Designing a minibinder against the copper chaperone PCu(A)C

The target was the copper chaperone PCu(A)C from the Rhizobium/Agrobacterium group.

Target sequence: MKTFTKLAFLGLFAATGIAFSGAAADEAPVKFGNLEITSAFTKAMLPGQPVGGGYLTVKNNGPADDMLVSVASPAAGTVELHEMAMQGEVMRMRKLDTGIAIPAGKTVELTPGGLHLMFMKVKEPFKQGDKVPVTLTFEKAGKMDITLPVEAAGPGGHAHK

Starting binder: SLEELFDLGTLIDYAARELIREQMTEEERKREENAEVTMVVKRDGDRFTVYVKMGDKTYKFKVKALGDGKFTIELVSVKN

The predicted pose of the binder on its target:
């Protein structure tokens, strides 16, 4: 029992606990029923910045459509679902009040410049190396808790080759 | 960069919506709590023209970027 407990902790430590292992850990899938969450992150914020973005990828391996209907976090007053797009030199953004559809067999990406979470009235600016807890509510799968590692501000915070 | 523009866009969206809420009565805030909100940002250098549609109104803002995620924002008109 002690050996397995220590090995399980070391395995978690090796996968998640090394100084830079946070980046490797944010690429591992988090399974929740028929859903898989990958590439979850947020970005470091400037002091006094009251809003931040959140990003993740959801794969629906199940036979039924689902929907991300709401998100909550103790780190913010509210979390909204947003969509952003560029059309030439024009940036368009809208608040999604019904949620984000996750069709059966599909992968939906929440990314900078696309669908994303928007943390409103953030209590403490996110700092690189921190983790932001969120609760995702899916219409069919239910509620799941995840954390978003806080990556560097600016371009390519979560970037990979 | 495009990602820096997106980050600035989220800050502008938040500031614009707070200014709009300041223009509202409490009854209007309750009615518009779940309204669809869209924002369009047109950039010209360090200046931005921003349109926010909320409910049946369109709010026009002028924004000037100051660097380091800072900007000025001014509500210039409201149209039905």
């Amino acid at each position: 029992m002690k050996t397995f407990t220590k090995l399980a902790f070391l395995g978690l430590f090796a996968a998640t606990g090394i100084a830079f292992s946070g980046a490797a850990a944010d690429e591992a899938p988090v399974k929740f029923g028929n859903l898989e969450i990958t590439s979850a992150f947020t970005k470091a914020m400037l002091p006094g910045q009251p809003v931040g973005g959140g990003y993740l990828t959801v794969k629906n391996n199940g036979p039924a459509d689902d929907m991300l209907v709401s998100v909550a976090s103790p780190a913010a007053g509210t979390v909204e679902l947003h969509e952003m797009a560029m059309q030439g030199e024009v940036m368009r953004m809208r608040k999604l009040d019904t949620g984000i559809a996750i069709p059966a067999g599909k992968t939906v990406e929440l990314t900078p410049g696309g669908l994303h979470l928007m943390f409103m009235k953030v209590k403490e600016p996110f700092k690189q190396g921190d983790k932001v807890p969120v609760t995702l509510t899916f219409e069919k799968a239910g509620k799941m808790d995840i954390t978003l590692p806080v990556e560097a501000a600016g371009p390519g915070g979560h970037a990979h080759k | 960069s495009l990602e820096e523009l997106f980050d600035l866009g989220t800050l502008i969206d938040y500031a614009a919506r707070e200014l709009i809420r300041e223009q509202m009565t409490e009854e209007e805030r309750k009615r518009e709590e779940n309204a669809e909100v869209t924002m369009v940002v047109k950039r010209d250098g360090d200046r931005f023209t921003v349109y926010v549609k909320m409910g049946d109104k369109t709010y026009k803002f002028k924004v000037k970027a100051l660097g380091d995620g800072k900007f000025t924002i001014e509500l210039v008109s409201v149209k039905n």

Nothing was measured: all structures and effects on binding were model predictions.

The first variant, Ala35Ser, gave no predicted change in binding. This binder loop residue only grazed target Lys95 and Asp97, with or without the hydroxyl. The starting design remained the template, the best design so far and the base for the next variant.

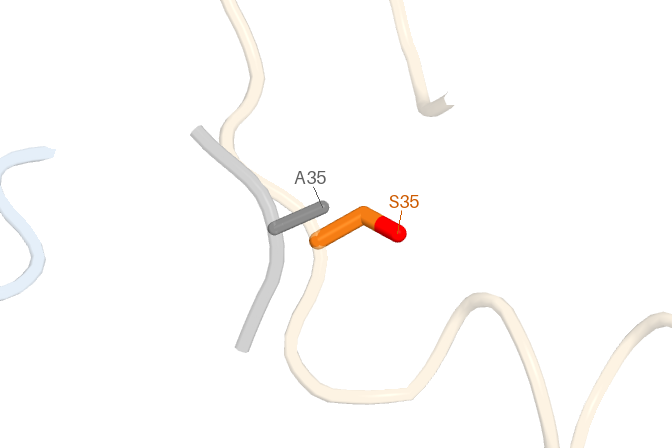
Ala35Ser, with no target residue near enough to draw; close-ups show old side chains in gray, new ones in orange and target residues in blue. Dashes in these pictures mark polar contacts in a single prediction; some don't hold up in repeat predictions, and the text doesn't count them.

Following Asp68Trp, the binder was predicted to bind about as tightly as the template. The loop aspartate had brushed target Leu46, and the tryptophan found no lasting contact. The mutation was not kept.

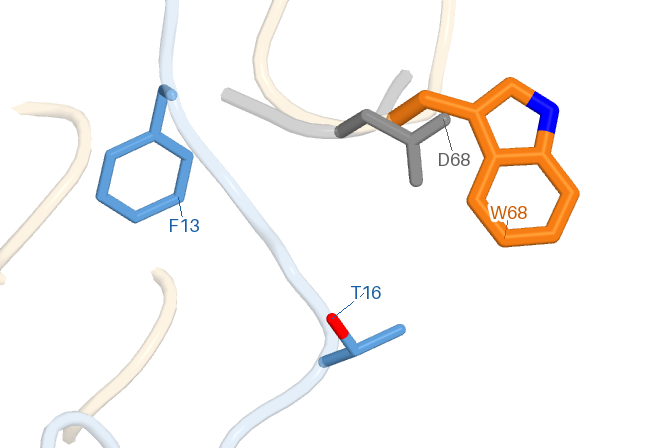
Asp68Trp with target Phe13 and Thr16, the old binder overlaid on the new pose.

Phe6Trp weakened predicted binding and was dropped. In the binder's first helix, phenylalanine had rested against target Met84, Met86, Pro112 and Gly113. Tryptophan lost the Met86 contact, suggesting that its larger ring fitted this nonpolar patch less well.

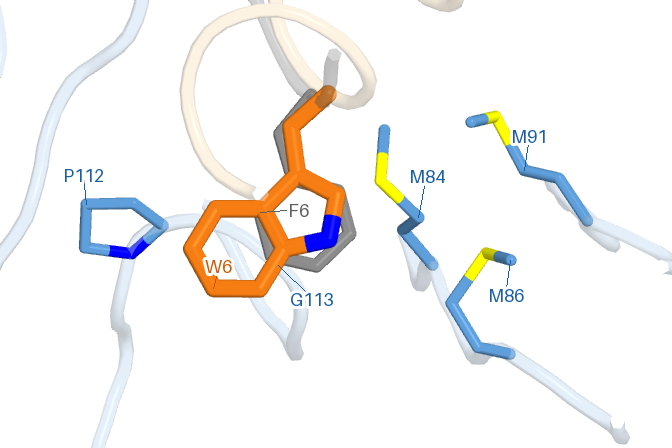
Phe6Trp with target Met84, Met86, Met91, Pro112 and Gly113.

Val37Arg made no real difference to predicted binding. This residue in the binder's first strand kept its backbone hydrogen bond to target Lys95. Arginine gained a salt bridge to target Glu80 but replaced packing against Lys95 with a nearby like charge, so gain and cost may have cancelled. Valine stayed.

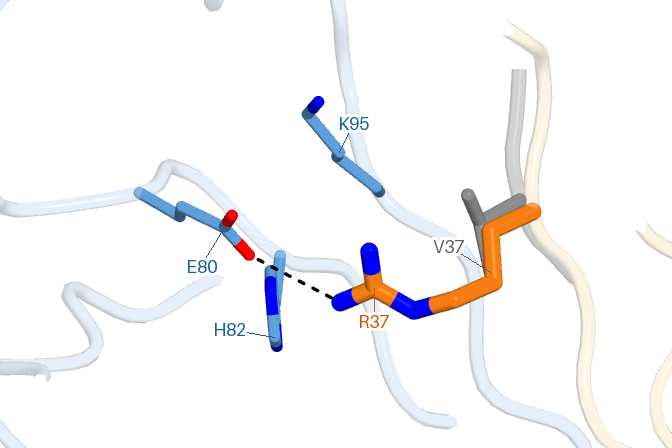
Val37Arg with target Glu80, His82 and Lys95.

After Met39Gln, the binder was expected to bind far less tightly. The strand's backbone bond to target Met93 survived, but side-chain packing against that residue vanished and the pose shifted. Glutamine is similar in length to methionine but polar, so nonpolar contact probably mattered here. Methionine was retained.

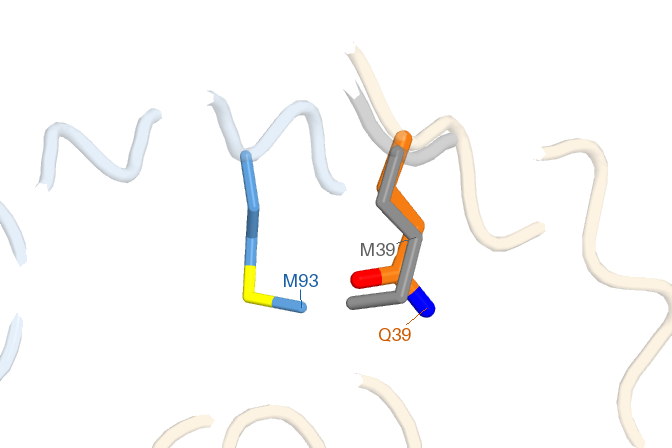
Met39Gln with target Met93.

Together, Asp7Glu, Glu36Lys, Thr38Tyr and Arg43His weakened computed binding. In the helix, Glu7 gained a salt bridge to target Lys43, while loop Lys36 removed a like charge near target Asp97. In the strand, Tyr38 added a hydrogen bond to target Arg92, but His43 reduced the salt bridge with target Glu89 to a hydrogen bond. Binder Tyr14 also lost contact with target Lys121. No single mutation could be blamed, and none was kept.

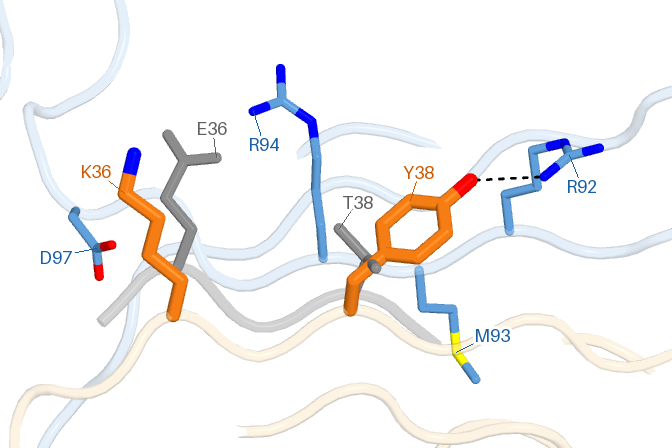
Thr38Tyr and Glu36Lys with target Arg92, Met93, Arg94 and Asp97.

Phe6Tyr gave a better predicted binder and became the template. Tyrosine covered the same target residues, Met84, Met86, Pro112 and Gly113. Elsewhere, binder Arg43 gained a backbone bond to target Glu89, and binder Glu3 left target Pro155. The ring's own contacts did not explain the improvement.

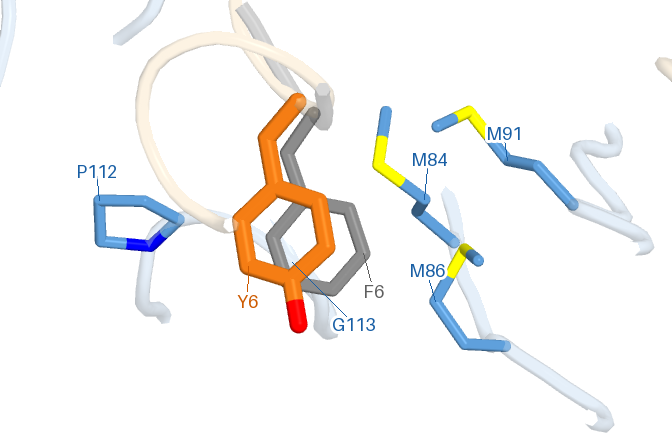
Phe6Tyr with target Met84, Met86, Met91, Pro112 and Gly113, the old binder overlaid on the new pose.

With Thr10Pro, Leu11Arg, Gln23Asp and Leu75Met, the binder was predicted to bind about as tightly as the template. In the first helix, Pro10 exchanged target Val51 for Met84 while keeping Met118, and Arg11 only skimmed target Gln49, where leucine had packed. Binder positions 23 and 75 made no stable target contact before or after. The pose shifted, and new packing on target Met86 and Met91 may have offset the losses. The template was unchanged.

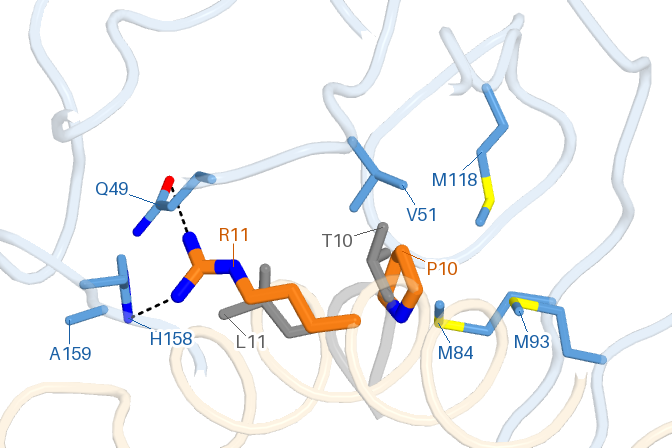
Thr10Pro and Leu11Arg with target residues including Gln49, Val51, Met84 and Met118.

Thr10Met strengthened modelled binding and was carried forward. Threonine had touched target Val51 and Met118; methionine kept Met118 and reached Gly53, while binder Leu11 picked up Val51. A long, flexible, nonpolar side chain plausibly filled the space over the glycine, which has no side chain of its own.

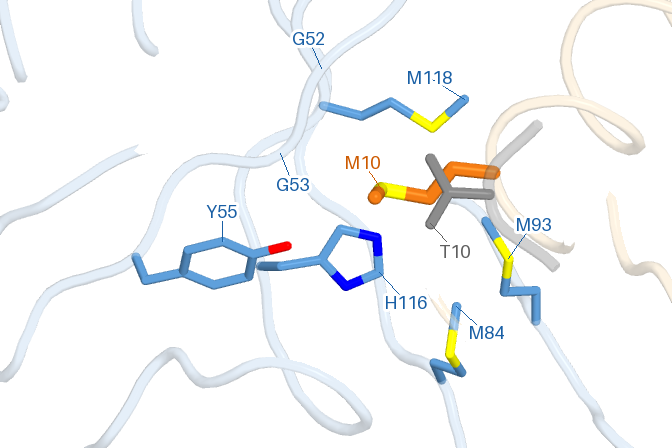
Thr10Met with target residues including Gly53, Tyr55, His116 and Met118.

Leu11Tyr brought no predicted change in binding. Both side chains lay against target Gln49 and Val51, so the ring apparently offered nothing extra. Leucine stayed.

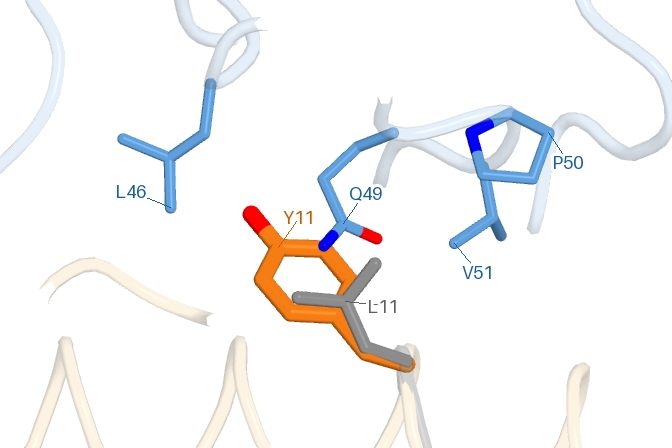
Leu11Tyr with target Leu46, Gln49, Pro50 and Val51.

Following the reversion Tyr6Phe, the binder was expected to bind about as well as the template. The ring's packing was unchanged, although binder Arg43 lost its salt bridge to target Glu89. Tyrosine was retained, but its earlier advantage now looked small or dependent on the surrounding sequence.

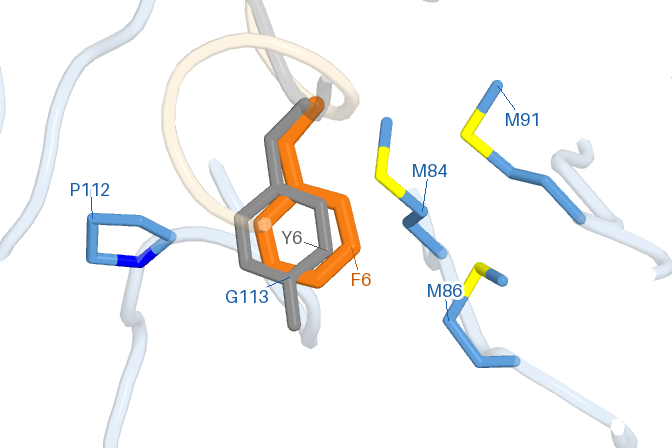
Tyr6Phe with target Met84, Met86, Met91, Pro112 and Gly113.

Met10Arg, Val37Ile, Met39His and Val41Ser together greatly weakened predicted binding and were discarded. The binder adopted a different pose, with Arg10 against target Val51 instead of Gly53 and Met118. The mutated strand positions lost their backbone bonds to target Lys95, Met93 and Met91. Putting polar or charged groups in place of the methionines was a plausible cause, though neither change was isolated.

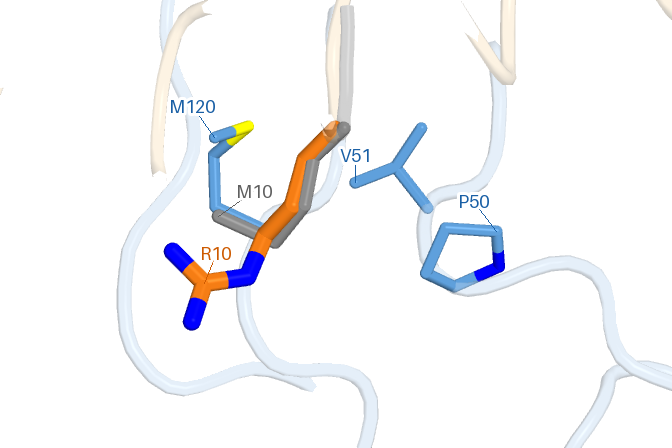
Met10Arg with target Pro50, Val51 and Met120, the old binder overlaid on the new pose.

Leu11Ile, Arg17Lys, Val37Trp and Arg43His gave a far worse predicted binder. In the helix, Ile11 traded target Val51 for Pro50, and Lys17 failed to keep arginine's salt bridge to target Glu80. In the strand, Trp37 lost the backbone bond to target Lys95, and His43 lost both the backbone bond and the salt bridge to target Glu89. Helix and strand probably loosened together, and the set was dropped.

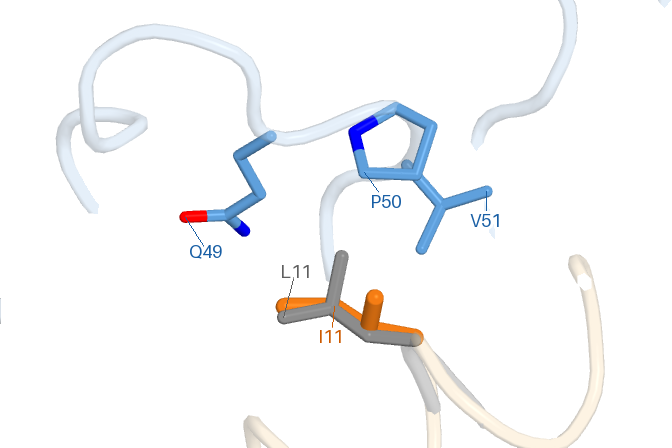
Leu11Ile with target Gln49, Pro50 and Val51.

After Met10Gln, Leu11Ala, Tyr14Ser and Arg43Ala, the binder was predicted to bind much less tightly. Gln10 gained a hydrogen bond to target His116 but left Gly53, and Ala11 touched target Pro50 instead of Gln49 and Val51. Ser14, also in the helix, could not reach target Met120 and Lys121 as tyrosine had, while Ala43 gave up the salt bridge to target Glu89. The new hydrogen bond apparently could not repay these combined losses, and the template stood.

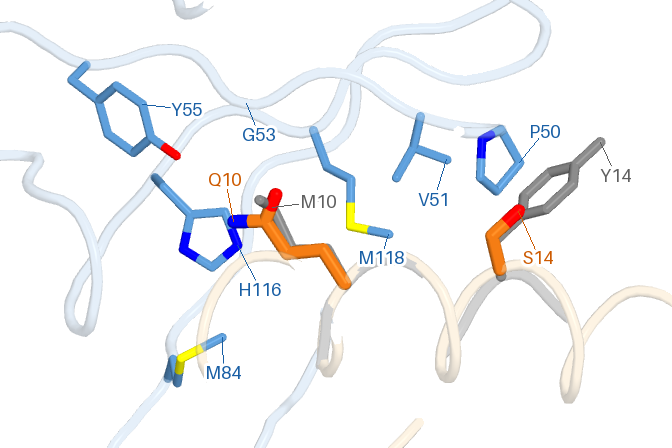
Met10Gln and Tyr14Ser with target residues including Pro50, Val51, Gly53, His116 and Met118.

Glu3Asp, Asp13Tyr, Glu18Gln and Val41Ala strengthened computed binding and were all kept. In the helix, Tyr13 preserved aspartate's packing on target Met93 and Met118, added packing on His82, and hydrogen-bonded to Glu80 and His82. Asp3 lost the salt bridge to target Lys43, position 18 still only grazed target Lys121, and Ala41 kept the strand's backbone bond to target Met91. Tyrosine seemed suited to this partly polar, partly nonpolar surface, but no variant isolated its contribution.

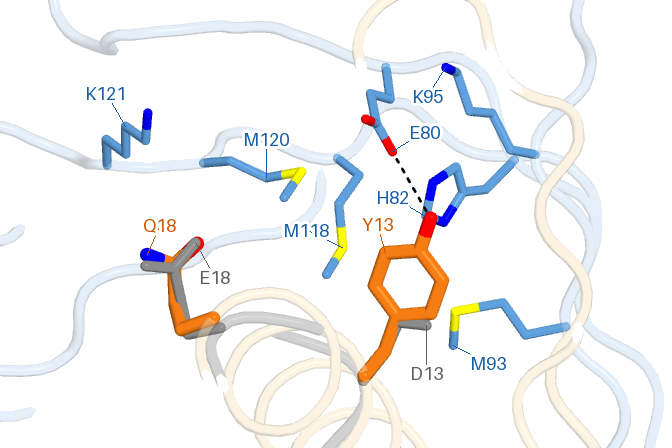
Asp13Tyr and Glu18Gln with target residues including Glu80, His82, Met93, Met118 and Lys121.

That variant was the best overall, with a confidently modelled interface and far better predicted binding than the start. It carried Glu3Asp, Phe6Tyr, Thr10Met, Asp13Tyr, Glu18Gln and Val41Ala.

Final binder: SLDELYDLGMLIYYAARQLIREQMTEEERKREENAEVTMVAKRDGDRFTVYVKMGDKTYKFKVKALGDGKFTIELVSVKN

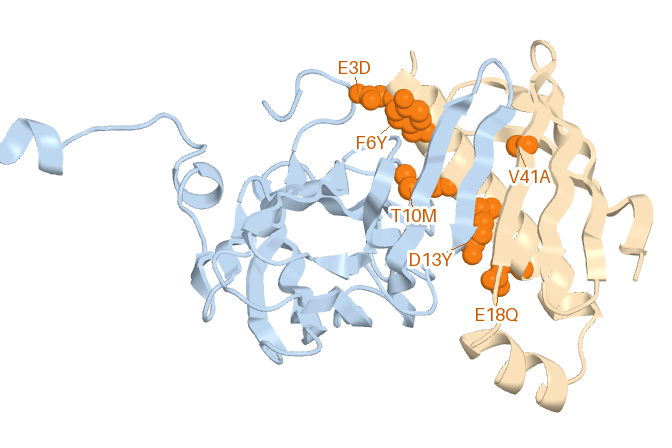
The final complex, with the target in pale blue, the binder in pale orange and side chains that differ from the start as orange spheres.

The predictions favored a binder that laid a helix across the target's methionine-rich face and paired a strand with target residues 89 to 95. On the helix, they favored tyrosine or phenylalanine at position 6 against target Met84 and Met86, methionine at 10 against Gly53 and Met118, and leucine or tyrosine at 11 against Gln49 and Val51. Support came only from grouped mutations for binder Tyr13 beside target Glu80 and His82, Tyr14 across Pro50, Val51, Met120 and Lys121, and Arg17 paired with Glu80.

On the strand, they favored backbone bonds from binder positions 37, 39, 41 and 43, with methionine at 39 against target Met93 and, less certainly, arginine at 43 facing target Glu89. The clearest things to avoid were tryptophan at 6 and polar residues at 39, followed by combinations that shrank the helix's packing side chains or broke the strand pairing. Mutating binder loop positions 35 and 68 offered no predicted gain.